Designing a minibinder against a RelE/ParE family toxin

How can a helical protein grip a surface that is part oily, part charged and part exposed backbone? That is the problem posed by this type II toxin-antitoxin system RelE/ParE family toxin from Actinomycetes, where helices lie beside a strand edge. Every structure and outcome here is computed, with a prediction of the complex standing in for an assay.

Target sequence: MRDYQTVLTAAALRSLRSVPPRVAEPLVAFIFGSLADAPRRRGKPLQRELEGRWSARRGDYRIVYRLDEDTKTMCLLKIDHRADMYRPR

Starting binder, 93 residues: MSKSKKRSKKRSKKRIKILKKRLEEVAKELAKNQSKLKRGIQEYKKLKKSGNPAAAKKIEKKINDYYFLILILEAQQANTLRNLEEEEEKEEQ

Predicted complex (target, then binder):
Amino acid sequence: MRDYQTVLTAAALRSLRSVPPRVAEPLVAFIFGSLADAPRRRGKPLQRELEGRWSARRGDYRIVYRLDEDTKTMCLLKIDHRADMYRPR
Amino acid sequence: MSKSKKRSKKRSKKRIKILKKRLEEVAKELAKNQSKLKRGIQEYKKLKKSGNPAAAKKIEKKINDYYFLILILEAQQANTLRNLEEEEEKEEQ
């Protein structure tokens, strides 16, 4: 069952535009396909100040999203390169 | 019909309405950006012919933006259509 409709925020769109085109196409296919089909199984919930958000990995990228069970919507919030996730605060 | 089935059917009808609305919005945005892409390509060809590389480069950036957005909108359209077809199958049961 394809449970979740996928939508993108402006921030997520900007994140995807910074991704090299050859990487962006398969990333979009993953987001709207496999991830949308099972976002809870394919991702992990984030904790603390990011509680309520989810993260999934594809290659060197992490997709941060939120799930709305009432509308069965996956809302993409941003896409990060893996190196940026290890930056000091 | 049981209470549980009535609630499920109401939820499904509501989701069908939401999905149809989203499909309309995506189709409008897709058509808008496809039209912009077509016009951008035509303008790029004119500027290339006239030997104006700075202006042609500006239009090329816009063309790439439209292409990228169309890629996203096409994936969203396919995702939305699949969700709608699945919900309509539930409604028929």

The binder's second helix runs across the target's Leu16, Arg17, Glu25 and Phe32 toward its N-terminal segment, while the first helix reaches the target's Gln5 and Lys72. Every swap is in the binder, and each mutant is built on and compared with the template, the best design so far.

1. Leu69, in the second helix, only grazes the target's Leu13. True or false: p.Leu69Met would outperform the template? True, it is predicted to, and it becomes the template. Met69 packs against Leu13, probably because its longer, flexible chain spans the gap. The binder's Ile72 also shifts from the target's Phe32 to Val28.

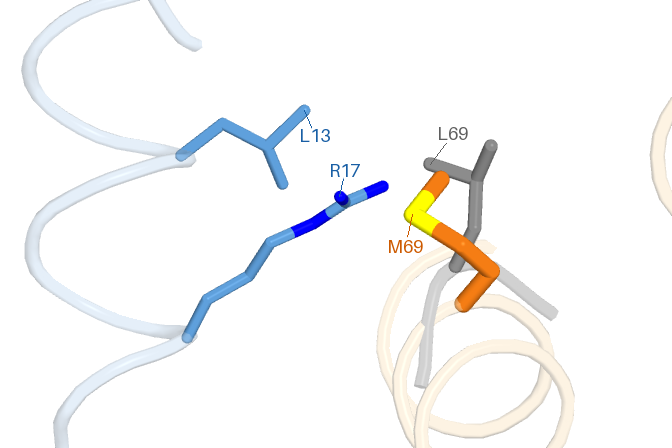
The p.Leu69Met swap near Leu13 and Arg17, with the old side chain gray, the new one orange and target residues blue. Only one of the repeated predictions is pictured each time, with dashes for its possible hydrogen bonds; some don't hold up in repeat predictions, and the text doesn't count them.

2. Arg15 hydrogen-bonds to the target's Asp3 backbone and rests on its Lys72, while Ala75 lies against its Phe32. Does p.Arg15His with p.Ala75Val make a better binder? No, a far worse one in the prediction, which finds no reliable placement. Histidine may lack the reach, or branched valine may crowd Phe32.

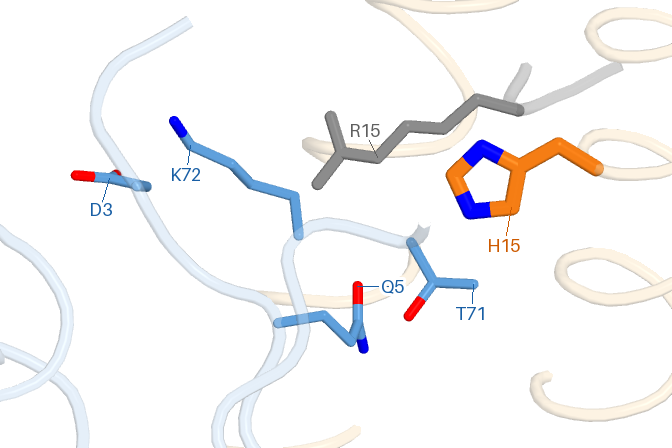
The p.Arg15His swap beside target Asp3, Gln5, Thr71 and Lys72.

3. Glu85, in the second helix, has no lasting contact with the target. Can p.Glu85Asp be regarded as beneficial? No, it is computed to be inconsequential. Asp85 keeps the charge and likewise stays out of the interface.

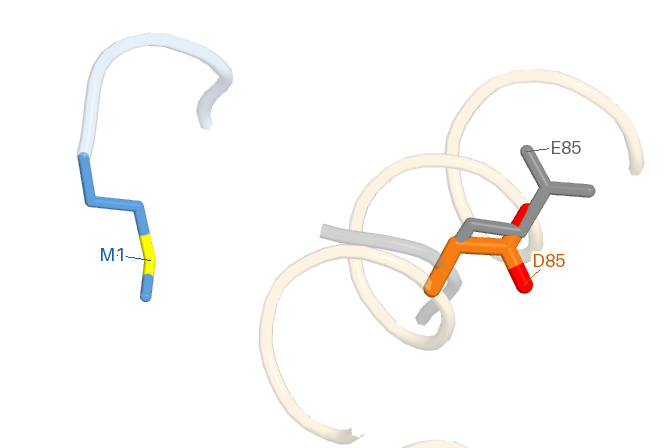
The p.Glu85Asp swap with target Met1.

4. Lys90, near the binder's C-terminus, also lacks a steady partner. True or false: p.Lys90Arg would beat the template? False, the two are predicted to tie. Arg90 lies against the target's Arg2, where like charges may cancel any benefit from packing.

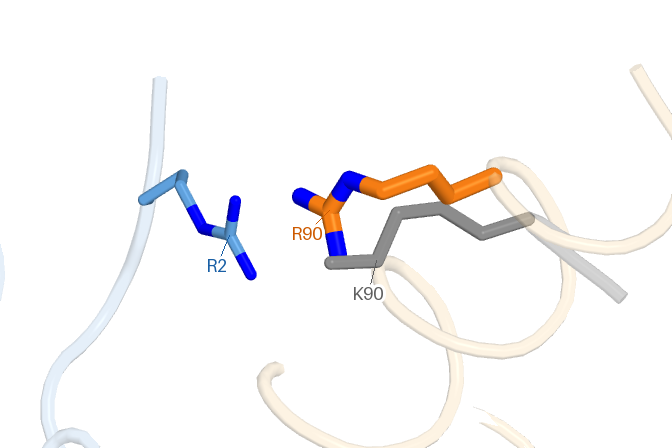
The p.Lys90Arg swap beside target Arg2.

5. Leu71 packs against the target's Ala24, Glu25 and Val28, while Gln76 bonds to its Thr6 backbone and touches its Phe32. Does p.Leu71Ile with p.Gln76Tyr improve the binder? No, predicted binding is worse. Ile71 just brushes Glu25, while Tyr76 contacts the target's Val7, Leu8 and Phe32 and bonds to the Leu8 backbone. The binder's Asn79 loses its bond to the target's Tyr4 backbone, so the bulky ring may be unsettling its neighbors, though neither swap is isolated.

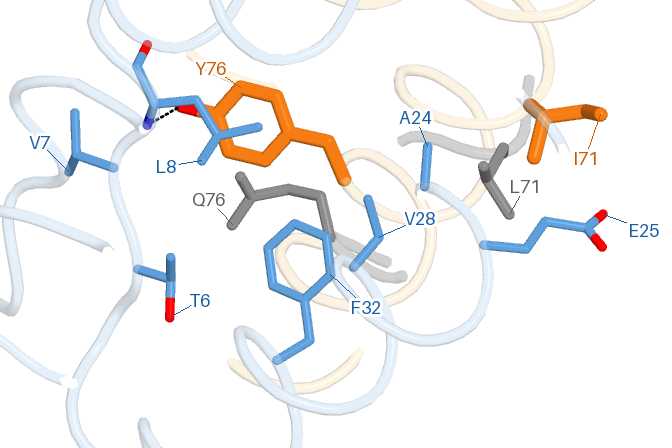
The p.Gln76Tyr and p.Leu71Ile swaps among target Thr6, Leu8, Glu25, Val28 and Phe32.

6. Arg11, in the first helix, has no steady contact, and Leu71 still sits on the target's Ala24, Glu25 and Val28. Can p.Arg11Glu with p.Leu71Glu be considered helpful? No, the pair is predicted to be highly detrimental, leaving no trustworthy complex. A carboxylate between acidic Glu25 and oily Val28 is the likelier cause.

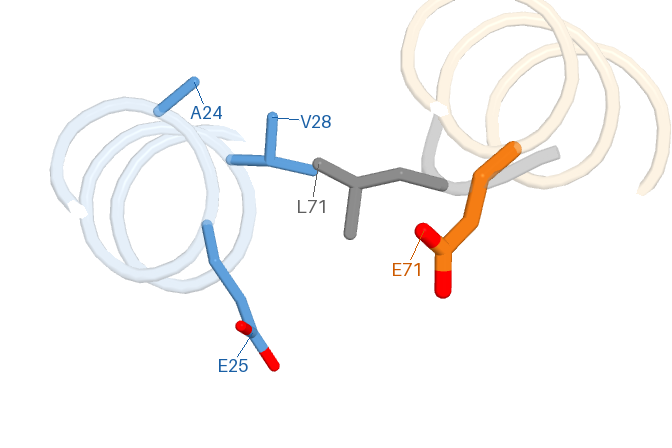
The p.Leu71Glu swap near target Ala24, Glu25 and Val28.

7. Leu71 holds that same patch, Asn79 bonds to the target's Tyr4 and Thr6 backbone and touches its Phe32, and Lys90 is unpaired. True or false: p.Leu71Thr, p.Asn79Gln and p.Lys90Arg together would outperform the template? True, by a large predicted margin, and all are carried forward. Thr71 only skims Glu25 and Val28. Gln79 keeps the backbone bonds and adds others, to the Phe32 backbone and Thr6 side chain. Arg90 forms a salt bridge with the target's Asp3, while the binder's Thr80 and Asn83 gain bonds to the target's Gln5 and Asp3 backbone, respectively. Glutamine's extra reach plausibly organizes this network, but no swap can claim the credit, and Arg90 alone gave a tie.

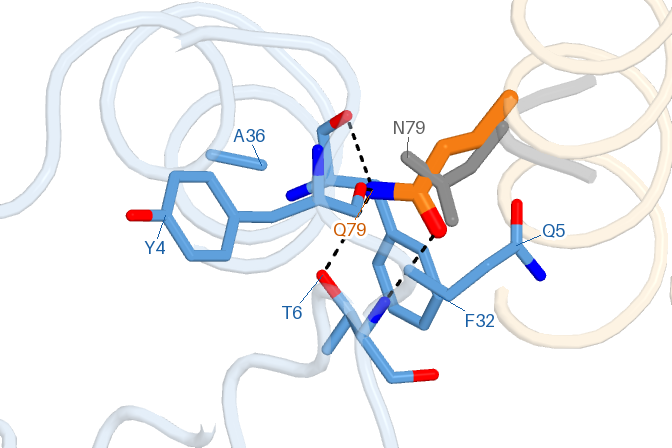
The p.Asn79Gln swap among target Tyr4, Gln5, Thr6, Phe32 and Ala36.

8. Tyr44 makes no regular contact, whereas Phe68 packs against the target's Leu13, Leu16 and Arg17. Does p.Tyr44Trp with p.Phe68Leu make a better binder? Yes, the prediction says so, and this mutant becomes the template. Trp44 remains out of contact, and Leu68 keeps Leu16 and Arg17 but releases Leu13. Leucine may fit more easily, or tryptophan may steady the binder's fold; the contacts do not explain the gain.

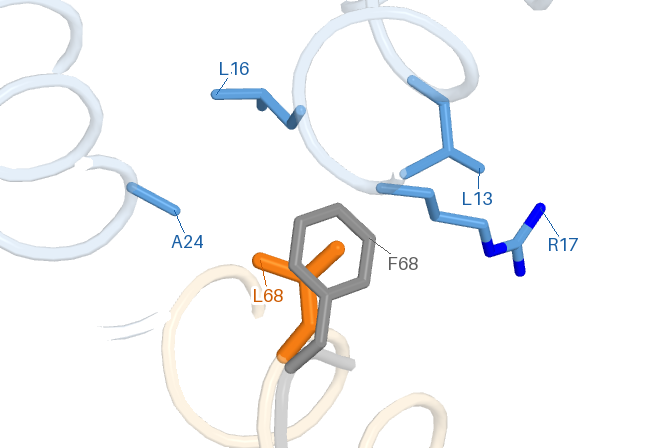
The p.Phe68Leu swap near target Leu13, Leu16, Arg17 and Ala24.

9. Leu19, in the first helix, rests on the target's Gln5. Can p.Leu19Glu be regarded as beneficial? No, it is modelled as detrimental. Glu19 forms a salt bridge with the target's Arg2, but the binder's Arg15 lets go of the target's Asp3 and Lys72. The new ion pair apparently fails to repay the contacts lost.

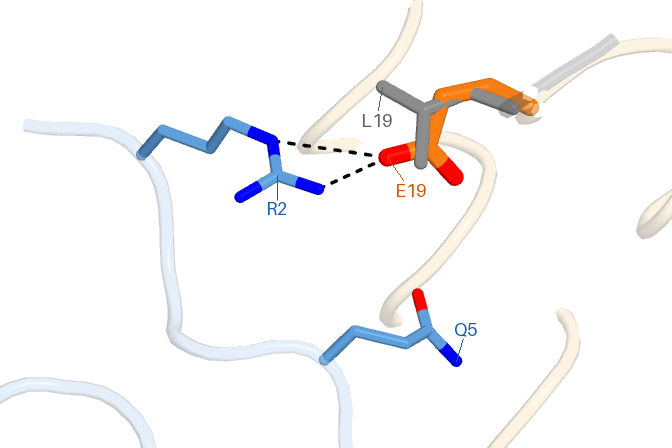
The p.Leu19Glu swap beside target Arg2 and Gln5.

10. Ala75 touches the target's Phe32, and Thr80 hydrogen-bonds to its Gln5. True or false: p.Ala75Trp with p.Thr80Leu would outdo the template? False, it is expected to underperform. Trp75 spreads over the target's Val28, Ala29 and Phe32, but Leu80 can only pack against Gln5, and the binder's Arg15 again loses its partners. Added oily surface seems a poor trade for these polar links.

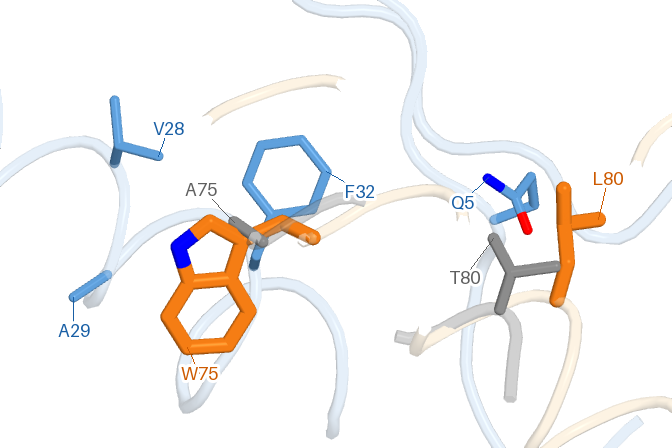
The p.Ala75Trp and p.Thr80Leu swaps with target Gln5, Val28, Ala29 and Phe32.

11. Arg22 grazes the target's Gln5, Thr71 now packs on its Glu25 and Val28, and Gln76 meets its Thr6 backbone and Phe32. Do p.Arg22Leu, p.Thr71Gly and p.Gln76Leu make a better binder? No, a far worse one by prediction, and it docks differently. Leu22 lands on the target's Val7 and Leu8, Gly71 loses contact, and Leu76 retains only Phe32. Glycine removes packing and may loosen the helix, though the blame cannot be apportioned.

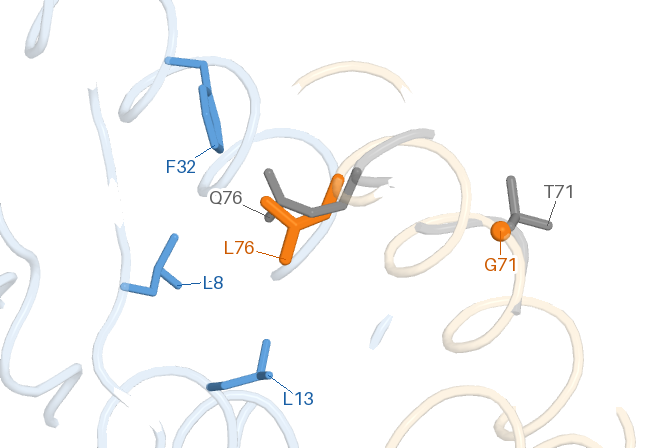
The p.Gln76Leu and p.Thr71Gly swaps near target Leu8, Leu13 and Phe32, with the old binder laid onto the new pose.

12. Asp65 pairs with the target's Arg17, Ile72 nestles among its Leu8, Val28 and Phe32, and Glu86 lies near its like-charged Asp3. Can p.Asp65Ala, p.Ile72Thr and p.Glu86Arg be counted as helpful? No, they are computed to be strongly detrimental. The binder repositions, with Ala65 on Phe32, Thr72 on the target's Leu16 and Arg17, and Arg86 unpaired. Losing a salt bridge and a hydrophobic anchor together probably frees the helix to move.

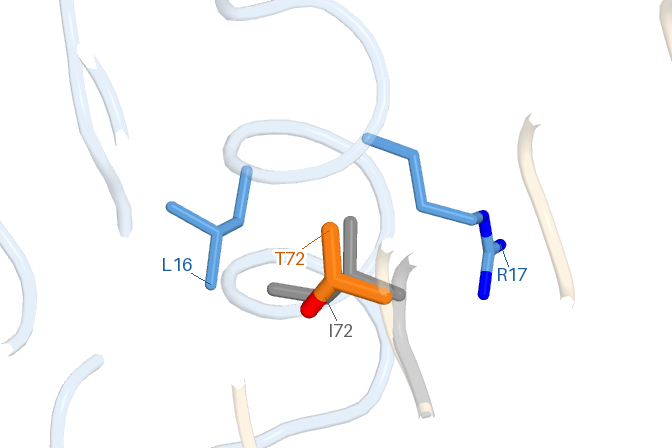
The p.Ile72Thr swap near target Leu16 and Arg17, with the old binder laid onto the new pose.

13. Glu87 also sits near the target's acidic Asp3. True or false: p.Glu87Asn would outperform the template? False, the prediction is a tie, so the template stays. Asn87 replaces the repulsion with a hydrogen bond to Asp3, but the binder's Gln79 loses its bond to the target's Tyr4 backbone, perhaps offsetting the gain.

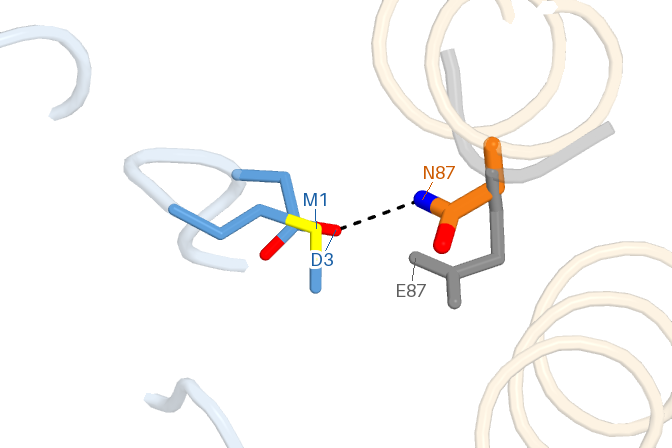
The p.Glu87Asn swap beside target Met1 and Asp3.

14. Arg15 holds the target's Asp3 and Lys72, Leu68 its Leu16 and Arg17, and Ile72 its Leu8, Val28 and Phe32. Do p.Arg15Tyr, p.Leu68Arg and p.Ile72Phe improve the binder? No, it is predicted to be far worse, with no dependable docking. Each swap is suspect: tyrosine forfeits a salt bridge, arginine brings positive charge toward Arg17, and phenylalanine may overfill its niche.

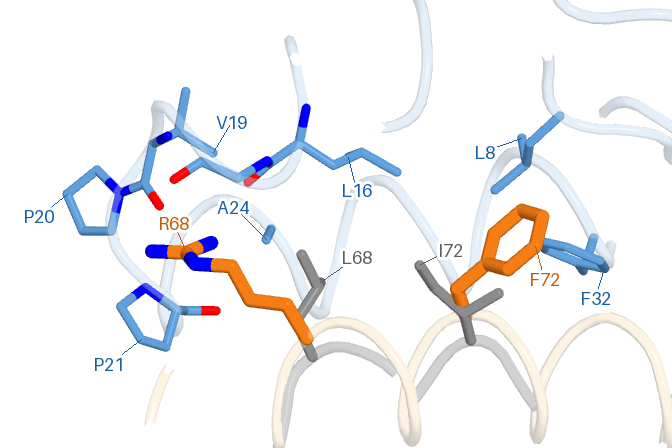
The p.Ile72Phe and p.Leu68Arg swaps near target Leu8, Leu16, Arg17 and Phe32, with the mutant laid onto the template's pose.

15. Glu74, in the second helix, has no steady target partner. Can p.Glu74Lys be regarded as beneficial? No, it is modelled as inconsequential. Lys74 finds no partner either, which probably explains why reversing the charge matters so little.

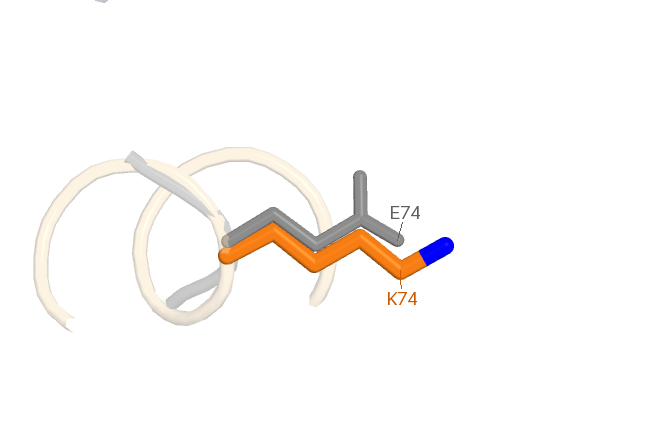
The p.Glu74Lys swap, with no target residue close enough to draw.

16. Glu86 and Glu87 both bring negative charge near the target's Asp3. True or false: p.Glu86Val with p.Glu87Asn would beat the template? False, they are expected to tie. Val86 brushes the target's Met1 and Asn87 bonds to Asp3. The repulsion may be mild to begin with, perhaps screened by water.

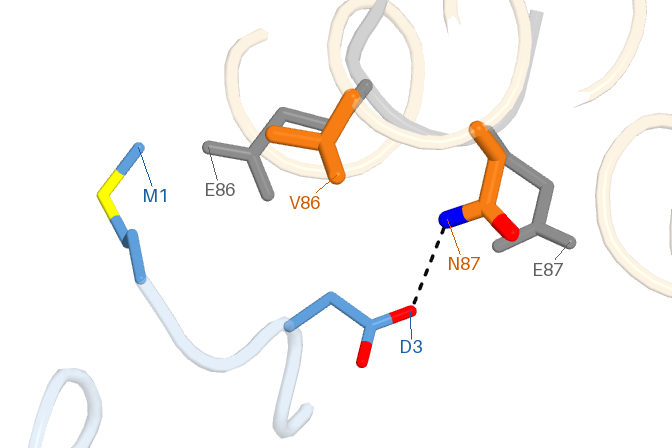
The p.Glu87Asn and p.Glu86Val swaps beside target Met1 and Asp3.

17. The template therefore still has Glu86 near the target's Asp3. Does p.Glu86Val alone make a better binder? No, predicted binding is about the same. Val86 makes no lasting contact, suggesting that this position contributes little.

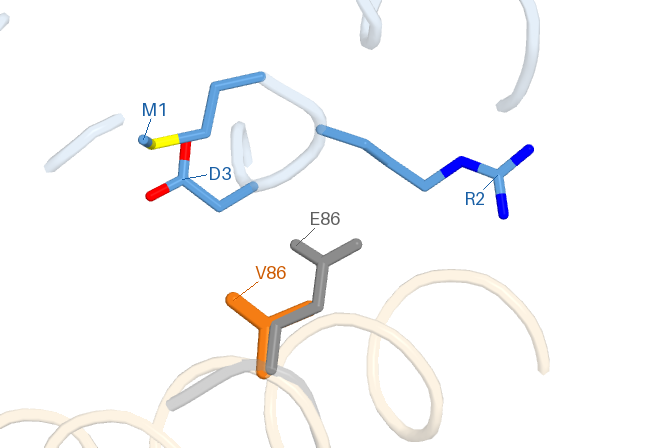
The p.Glu86Val swap with target Met1, Arg2 and Asp3.

18. Arg22 skims the target's Gln5, Asp65 pairs with its Arg17, and Glu87 neighbors its Asp3. Can p.Arg22Tyr, p.Asp65Val and p.Glu87Gln be considered beneficial? No, the predicted loss is large. In an altered arrangement, Tyr22 meets the target's Pro21, Val65 moves onto its Val28, Ala29 and Phe32, and Gln87 is unpaired. Both mutants lacking Asp65 shift, hinting that its salt bridge sets the helix's position, although both carry other swaps.

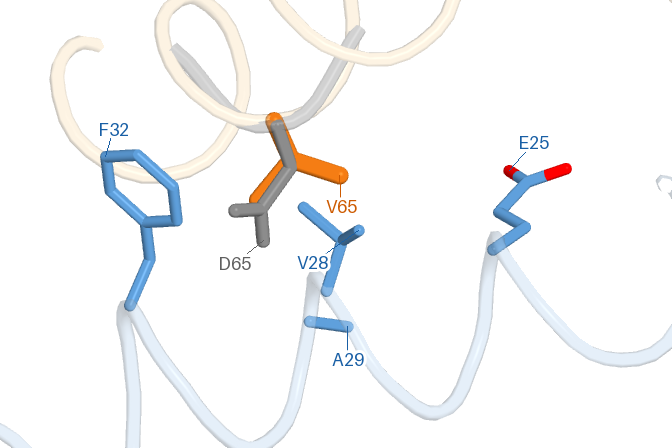
The p.Asp65Val swap near target Glu25, Val28, Ala29 and Phe32, with the old binder laid onto the new pose.

19. Gln76 bonds to the target's Thr6 backbone and packs against its Phe32. True or false: p.Gln76Glu would outperform the template? False, the two are computed to tie. Glu76 keeps the packing and loses the bond, so size and shape may matter more here than that bond does.

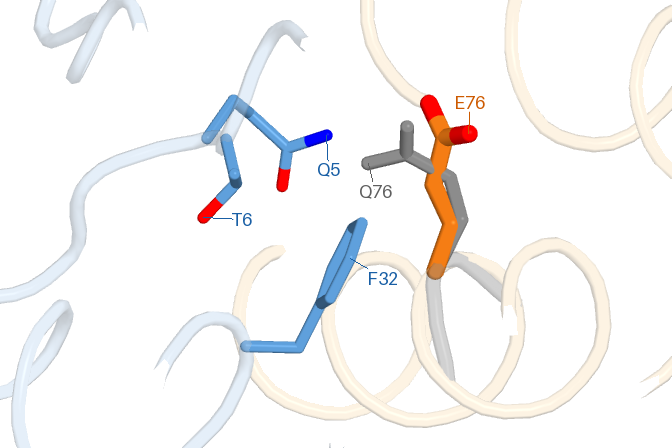
The p.Gln76Glu swap near target Gln5, Thr6 and Phe32.

The best design overall is mutant 8, which carries p.Tyr44Trp, p.Phe68Leu, p.Leu69Met, p.Leu71Thr, p.Asn79Gln and p.Lys90Arg. It is predicted to bind far better than the starting design, through a confidently modelled interface.

Final sequence: MSKSKKRSKKRSKKRIKILKKRLEEVAKELAKNQSKLKRGIQEWKKLKKSGNPAAAKKIEKKINDYYLMITILEAQQAQTLRNLEEEEEREEQ

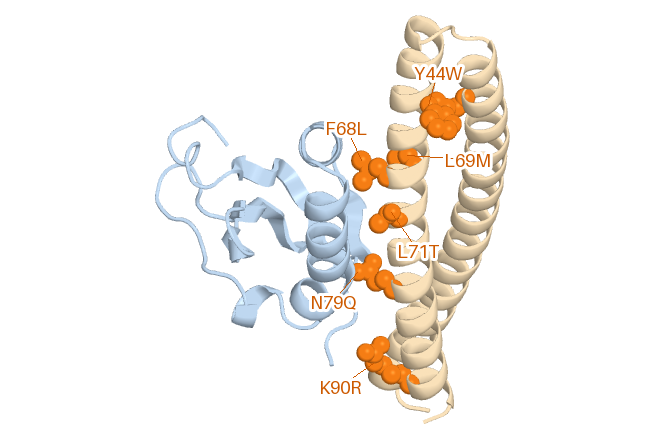
The whole final complex, with the target pale blue, the binder pale orange and side chains that differ from the start as orange spheres.

What, then, does this target want? The predictions favor moderately sized nonpolar side chains on its oily patch: binder Leu68 on Leu16, Met69 on Leu13, Ile72 among Leu8, Val28 and Phe32, and small Ala75 against Phe32, with uncharged Thr71 beside Glu25. Along the target's stretch from Asp3 to Thr6, they favor hydrogen bonding from the binder's Gln79, Thr80 and Asn83, with Leu19 resting on Gln5 and either glutamine or glutamate at binder position 76. Complementary charges hold the ends, with binder Asp65 on the target's Arg17 and binder Arg15 and Arg90 on its Asp3.

The predictions argue against an acid at binder position 19 and, less directly because the swaps came in groups, against large rings at 72, 75 or 76, an acid or glycine at 71, arginine at 68, and removing Arg15 or Asp65. The swaps tried at 74 and 85 to 87 make little predicted difference by themselves. A new contact is apparently worth having mainly when the existing network survives it.